Student: The target is a hydrogenase maturation protease from Chloroflexota: MPTISPPILLIGIGNEYCSDDGAGLAVCRALKTKGFPGALVIECECDGTVLMEIWKNAKRVILIDAVSSGARPGAIYRFDVHKEHIPLSFSFQSTHAFGVAEAIGLARVLEQLPPYLIIYAIEGKNFSSGKGLSLEVEKAVQQIVELVMSEVQGAQIPAGATWPQ

The starting minibinder is: MKKYNREETFEILKEKLKEKGVKNVYINPLGFLVFIDKDGNERIHMLISDDMTEEEVIDDFKIFYKLYKSVIKRR

A model of the two together, with the target as the first chain:
């Protein structure tokens, strides 16, 4: 019987009615359109308590969220939450007092973080009311779709395989 | 207007960072610019894009260096 890794839970976070804050949701929608079988894809317009409930029993989680950090619009960062802390200069947009950063902070203290937790952060340009992504963020969404697909495919590679060059 | 591919951008960033005393940077197989700290850990995974203007490359340098200073300050 082949051993199958547990699926990655991919959570796109944001609010599509706040312009570039819809970036995480756009990644999810693109992955759903492609029929991406290596991950369970969830859109989350929710606070950190709902986020913690969504990932409660997940083994492998990827979060995608827009940030404001002072970088150029469309800049992309990847953080392994178990290997590093997210820089204090990163501001995740939230309509709730308890958001992504707070959920991660609490889960870390409670030892309830998923064993594998990655965050892809996209620098937004415009977070005002309105639907639609800036051109720079739309391009970044396409790049993250490719990165996530590659990461999930790499996680499916059998022991002893090497990363292609 | 001149556009830079990923490799050209990395070489520019590497040179500008070297001028500021930052030496342990590379691009990983996924295309992220990373800094290796004194303990051997990869820090500051920032994606290097293709098709970047000179202004965008300079902006990437400035933010990477700002993050780098934050990382070494915690020592």
């Amino acid at each position: 019987m082949p051993t199958i890794s547990p699926p990655i839970l991919l959570i796109g976070i944001g609010n599509e009615y706040c312009s570039d804050d819809g970036a995480g949701l756009a990644v999810c929608r693109a992955l759903k359109t492609k029929g991406f079988p290596g991950a369970l894809v969830i859109e989350c317009e929710c606070d950190g308590t709902v986020l913690m409930e969504i990932w409660k029993n997940a083994k492998r989680v990827i979060l995608i969220d827009a940030v404001s950090s002072g970088a150029r619009p469309g800049a992309i960062y990847r953080f392994d939450v178990h290997k590093e802390h997210i820089p204090l200069s990163f501001s995740f947009q939230s309509t709730h007092a308890f958001g992504v950063a707070e959920a991660i902070g609490l889960a870390r203290v409670l030892e309830q973080l998923p064993p594998y937790l990655i965050i892809y952060a996209i620098e937004g340009k415009n977070f005002s009311s309105g639907k639609g992504l800036s051109l720079e963020v739309e391009k970044a969404v396409q790049q993250i779709v490719e990165l996530v697909m590659s990461e999930v495919q790499g996680a499916q590679i059998p022991a002893g395989a090497t990363w292609p060059q | 207007m001149k556009k830079y591919n990923r490799e050209e951008t990395f070489e520019i960033l590497k040179e500008k960072l070297k001028e500021k005393g930052v030496k342990n940077v590379y691009i990983n197989p996924l295309g992220f610019l990373v800094f290796i700290d004194k303990d051997g850990n990869e820090r500051i995974h920032m994606l290097i894009s293709d098709d970047m203007t000179e202004e965008e490359v300079i902006d990437d340098f400035k933010i990477f260096y700002k993050l780098y200073k934050s990382v070494i300050k915690r020592r």

All structures and binding effects here are computed, not measured. What does F32I+D50N+M52D do to the binder?

Tutor: It scores far below the parent sequence, with no reliable placement on the target. Strand residue F32 originally lies against target I76, R78 and L147, and loop residue M52 against target R72. Shrinking one and charging the other may both cost nonpolar contact.

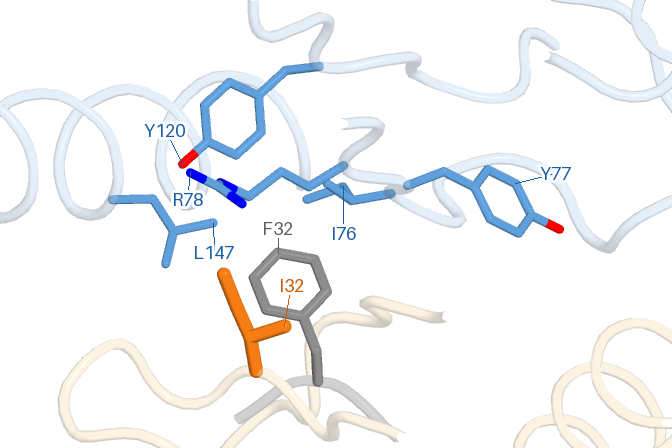
F32I near target I76, R78 and L147, with the old side chain gray, the new one orange and target residues blue. The close-ups each come from a single predicted structure, whose polar contacts are dashed; only those that persist from model to model count as bonds in the text.

Student: What about M46R+D50S?

Tutor: The modelled interface deteriorates sharply, leaving the binding geometry uncertain. Loop residue M46 rests on target Y77, while D50 has no consistent partner. Arginine may be unwelcome so near target R72, though neither substitution is tested alone.

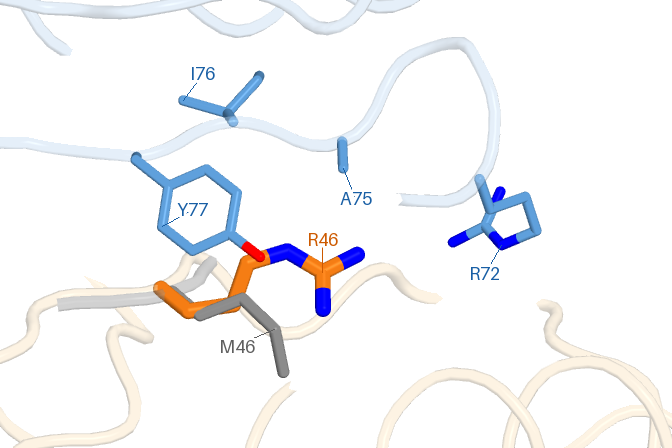
M46R near target R72, I76 and Y77.

Student: And L30R+M52D+L67I?

Tutor: This mutant is predicted to destabilize the complex greatly. Loop position 30 leaves target W163 for L147, S150 and E151, and helix position 67 keeps target Y77, P87 and F90. D52 forms a salt bridge with target R72, but binder D60 stops lying against that arginine, so the new charge pair may disturb an existing fit.

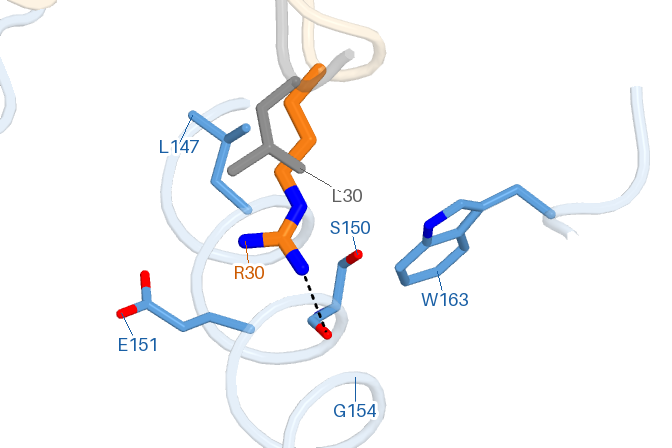
L30R near target L147, S150, E151 and W163.

Student: How does I44W+D60S fare?

Tutor: It scores far below the parent sequence, and no dependable complex emerges. Serine cannot reproduce the salt bridge from helix residue D60 to target R72. Tryptophan also adds bulk where loop residue I44 only grazes target E84. Either could be responsible.

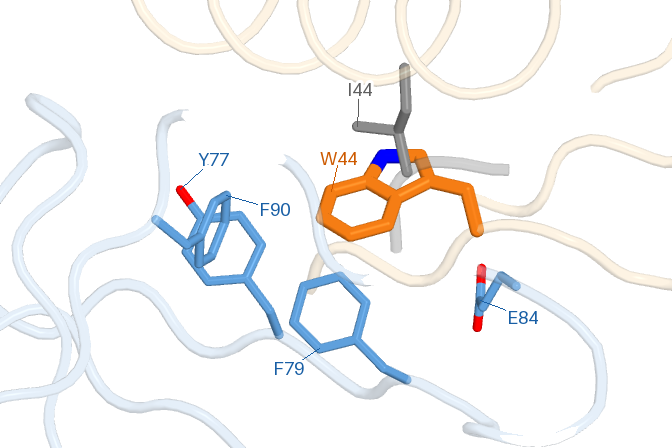
I44W near target Y77, F79, E84 and F90.

Student: What happens with L47Y+M52L?

Tutor: The modelled interface improves, and this becomes the parent sequence. Loop position 47 keeps its backbone hydrogen bond to target I76 and its contacts with I76, Q143 and L147, while tyrosine adds a hydrogen bond to Q143. L52 stays against target R72, which now also hydrogen-bonds to binder S49. Adding polar bonds while preserving nonpolar contact plausibly explains the gain.

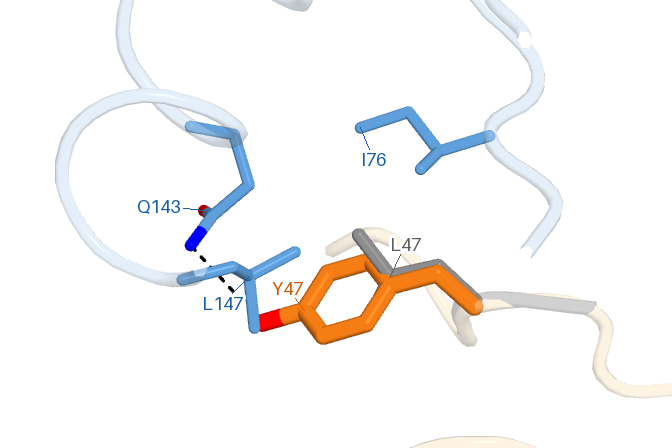
L47Y near target I76, Q143 and L147.

Student: What about N5T+I27L+S49A?

Tutor: It scores below the parent sequence. Positions 5 and 27 have no steady partner before or after. Alanine removes the hydroxyl that bonds loop residue S49 to target R72 and hardly reaches that residue, which may account for the decline.

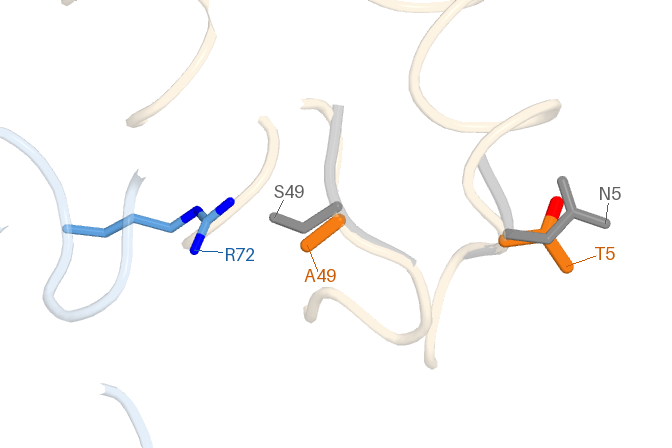
S49A and N5T, shown with target R72.

Student: And L30V+Y47H+D60N?

Tutor: The prediction is strong destabilization, with no trustworthy docking arrangement. Asparagine lacks the charge that pairs D60 with target R72, histidine may not reach target Q143 as tyrosine does, and valine shortens a side chain touching target R78. Their effects cannot be separated.

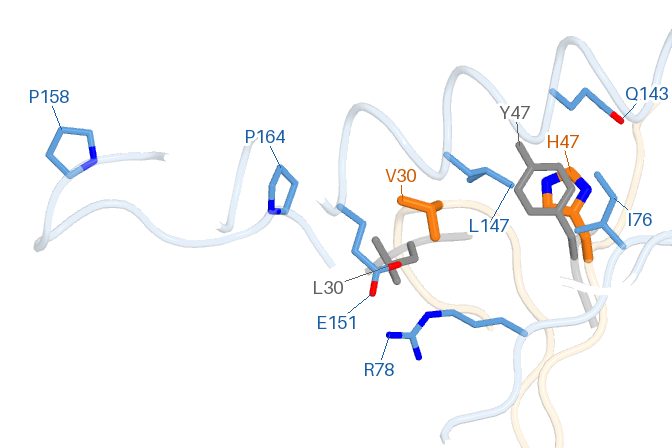
Y47H and L30V near target I76, R78, Q143 and L147.

Student: What does R43H+S70T do?

Tutor: It is predicted to stabilize the complex, so both substitutions enter the parent sequence. Strand position 43 only brushes target E84 either way, and helix position 70 has no regular partner. The contacts do not explain this gain.

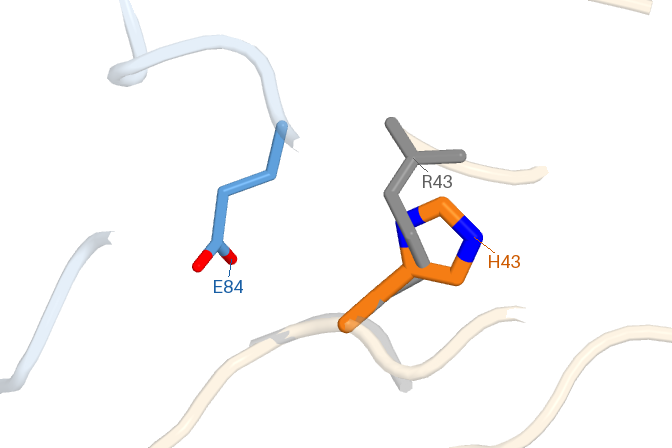
R43H near target E84.

Student: How about S49P+V71Y?

Tutor: It scores about level with the parent sequence, which is kept. Proline trades the hydrogen bond to target R72 for close contact, while position 71 stays off the interface. The binder shifts, its D51 gaining a salt bridge to target K139 as F32 leaves target I76. These changes may cancel out.

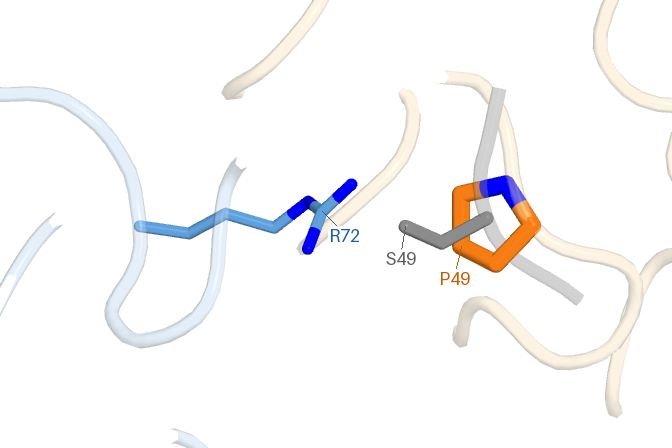
S49P near target R72.

Student: And L30Y+D60E?

Tutor: The modelled interface deteriorates badly. Y30 moves from leucine's faint contact with target L147 and S150 onto W163 and P164. E60 retains the salt bridge to target R72, but the binder shifts and L52 loses that arginine. Keeping the charge apparently does not guarantee the fit.

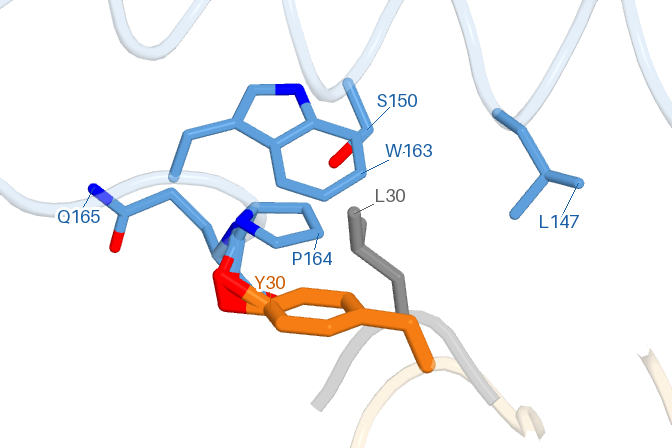
L30Y near target L147, S150, W163 and P164.

Student: What about F32N+I63F?

Tutor: This mutant scores far below the parent sequence. Helix position 63 expands from target A71 to reach S69, G70, Y77 and F90 too. However, N32 only skims target R78, where phenylalanine also covers I76, Y77, Y120 and L147. Abandoning that largely nonpolar patch may outweigh the additions, or F63 may itself be too bulky.

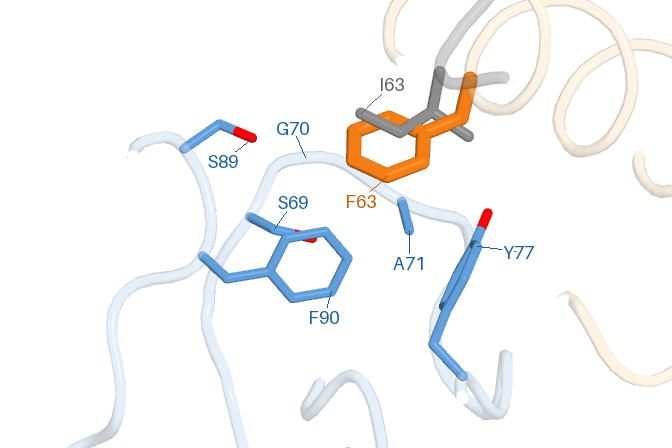
I63F near target S69, A71, Y77 and F90.

Student: How does F32Y+R74H fare?

Tutor: It is predicted to destabilize the complex severely. Y32 keeps only target R78, and helix position 74 loses its hydrogen bond to target H85. The binder shifts, also breaking the bond from Y47 to target Q143. An extra hydroxyl may fit poorly at 32, though R74H clouds that inference.

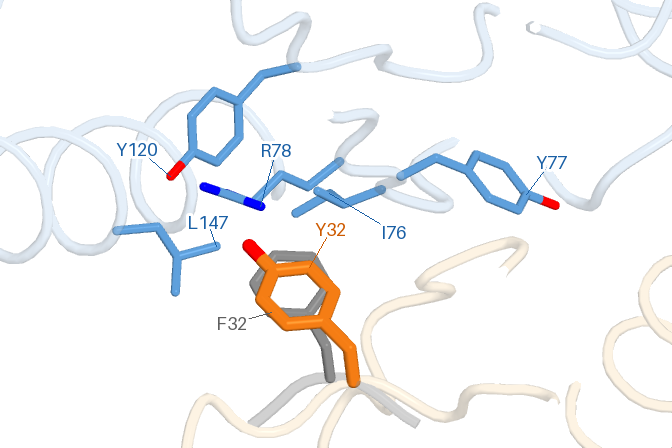
F32Y near target I76, R78, Y120 and L147.

Student: And E42L+L52D?

Tutor: The modelled interface deteriorates greatly. Strand position 42 exchanges a glancing contact with target E84 for one with P164. In a shifted complex, binder D52 and E56 form salt bridges with target R72, but S49 loses its hydrogen bond and D60 its close fit there. Again, extra negative charge seems a poor replacement for a nonpolar side chain at 52.

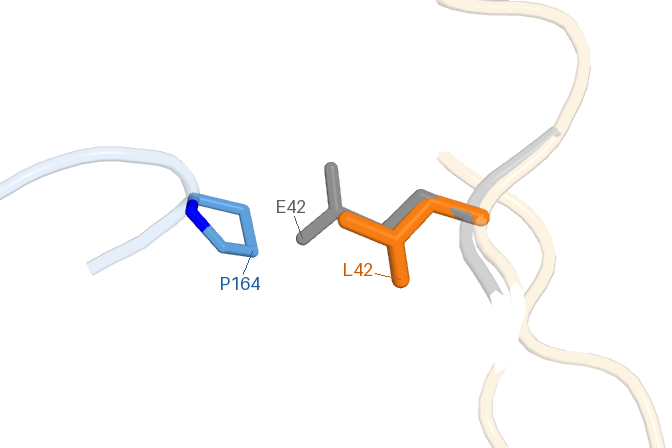
E42L near target P164.

Student: What does L30I+Y47A do?

Tutor: The modelled interface is essentially as good as before, so the parent sequence stays. A47 holds on to target I76, backbone bond included, but gives up Q143 and L147. The binder shifts, I30 meets target E151, and binder I48 and S49 take over hydrogen bonding to Q143, which may compensate.

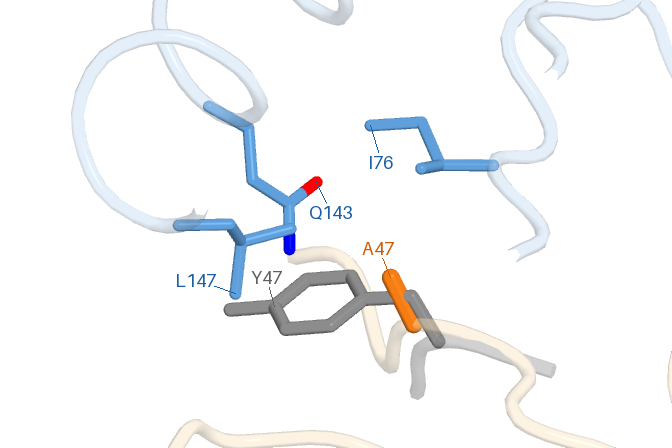
Y47A near target I76, Q143 and L147.

Student: What about M46L+D59E+I63A?

Tutor: It scores above the parent sequence and replaces it. L46 keeps target Y77, and the smaller A63 still touches target A71. On the helix, the longer E59 settles against target R72, which aspartate hardly reaches. That may help, although no substitution is isolated and binder F32 loses contact with target I76.

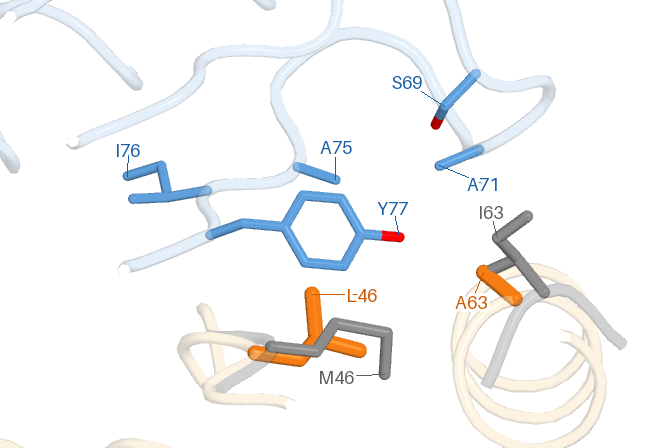
I63A and M46L near target A71, I76 and Y77.

Student: And P29K+Y47G?

Tutor: Here the prediction is a large destabilization. Loop position 29 loses its contact with target I157, and G47 retains only the backbone bond to target I76, although binder S49 picks up target Q143. Unlike alanine, glycine offers I76 no side chain, and removing proline while adding glycine may loosen both loops.

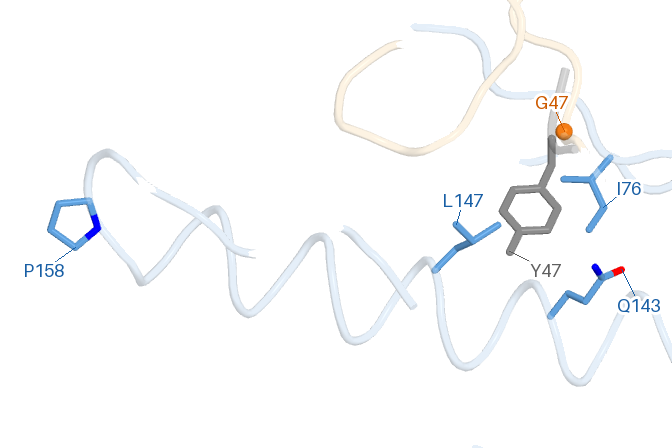
Y47G near target I76, Q143 and L147.

Student: Which design is best overall?

Tutor: The one carrying R43H+M46L+L47Y+M52L+D59E+I63A+S70T, which scores far above the start and has a confidently predicted interface: MKKYNREETFEILKEKLKEKGVKNVYINPLGFLVFIDKDGNEHIHLYISDDLTEEEVIEDFKAFYKLYKTVIKRR

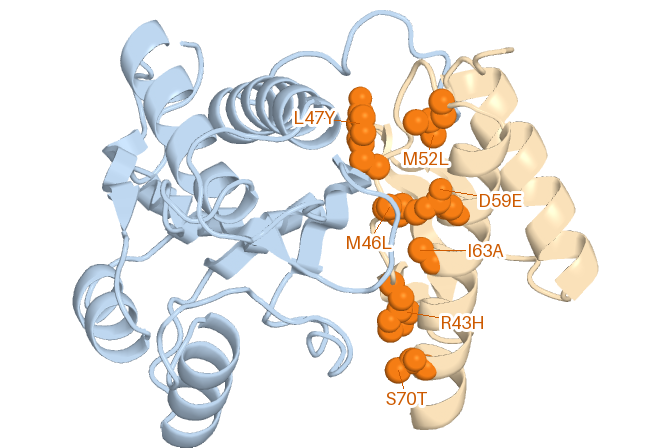
The final complex, with the target pale blue, the binder pale orange and side chains that differ from the start as orange spheres.

Student: What does this target want from a binder?

Tutor: The predictions favor backbone hydrogen bonds from binder positions 45 and 47 to target R78 and I76, surrounded by nonpolar contact. That means phenylalanine at 32 against target R78 and L147, and leucines at 46 and 67 against target Y77. At 47, tyrosine covers target I76 and L147 and bonds to Q143, though alanine is tolerated alongside L30I. Alanine suffices at 63.

Around target R72, they favor D60 for the salt bridge, E59 alongside, leucine at 52, and serine or possibly proline at 49.

They disfavor mutants that replace F32 or D60, or put aspartate at 52, arginine at 46, glycine or histidine at 47, or arginine or tyrosine at 30. Every mutant combines substitutions, so these individual preferences remain inferences.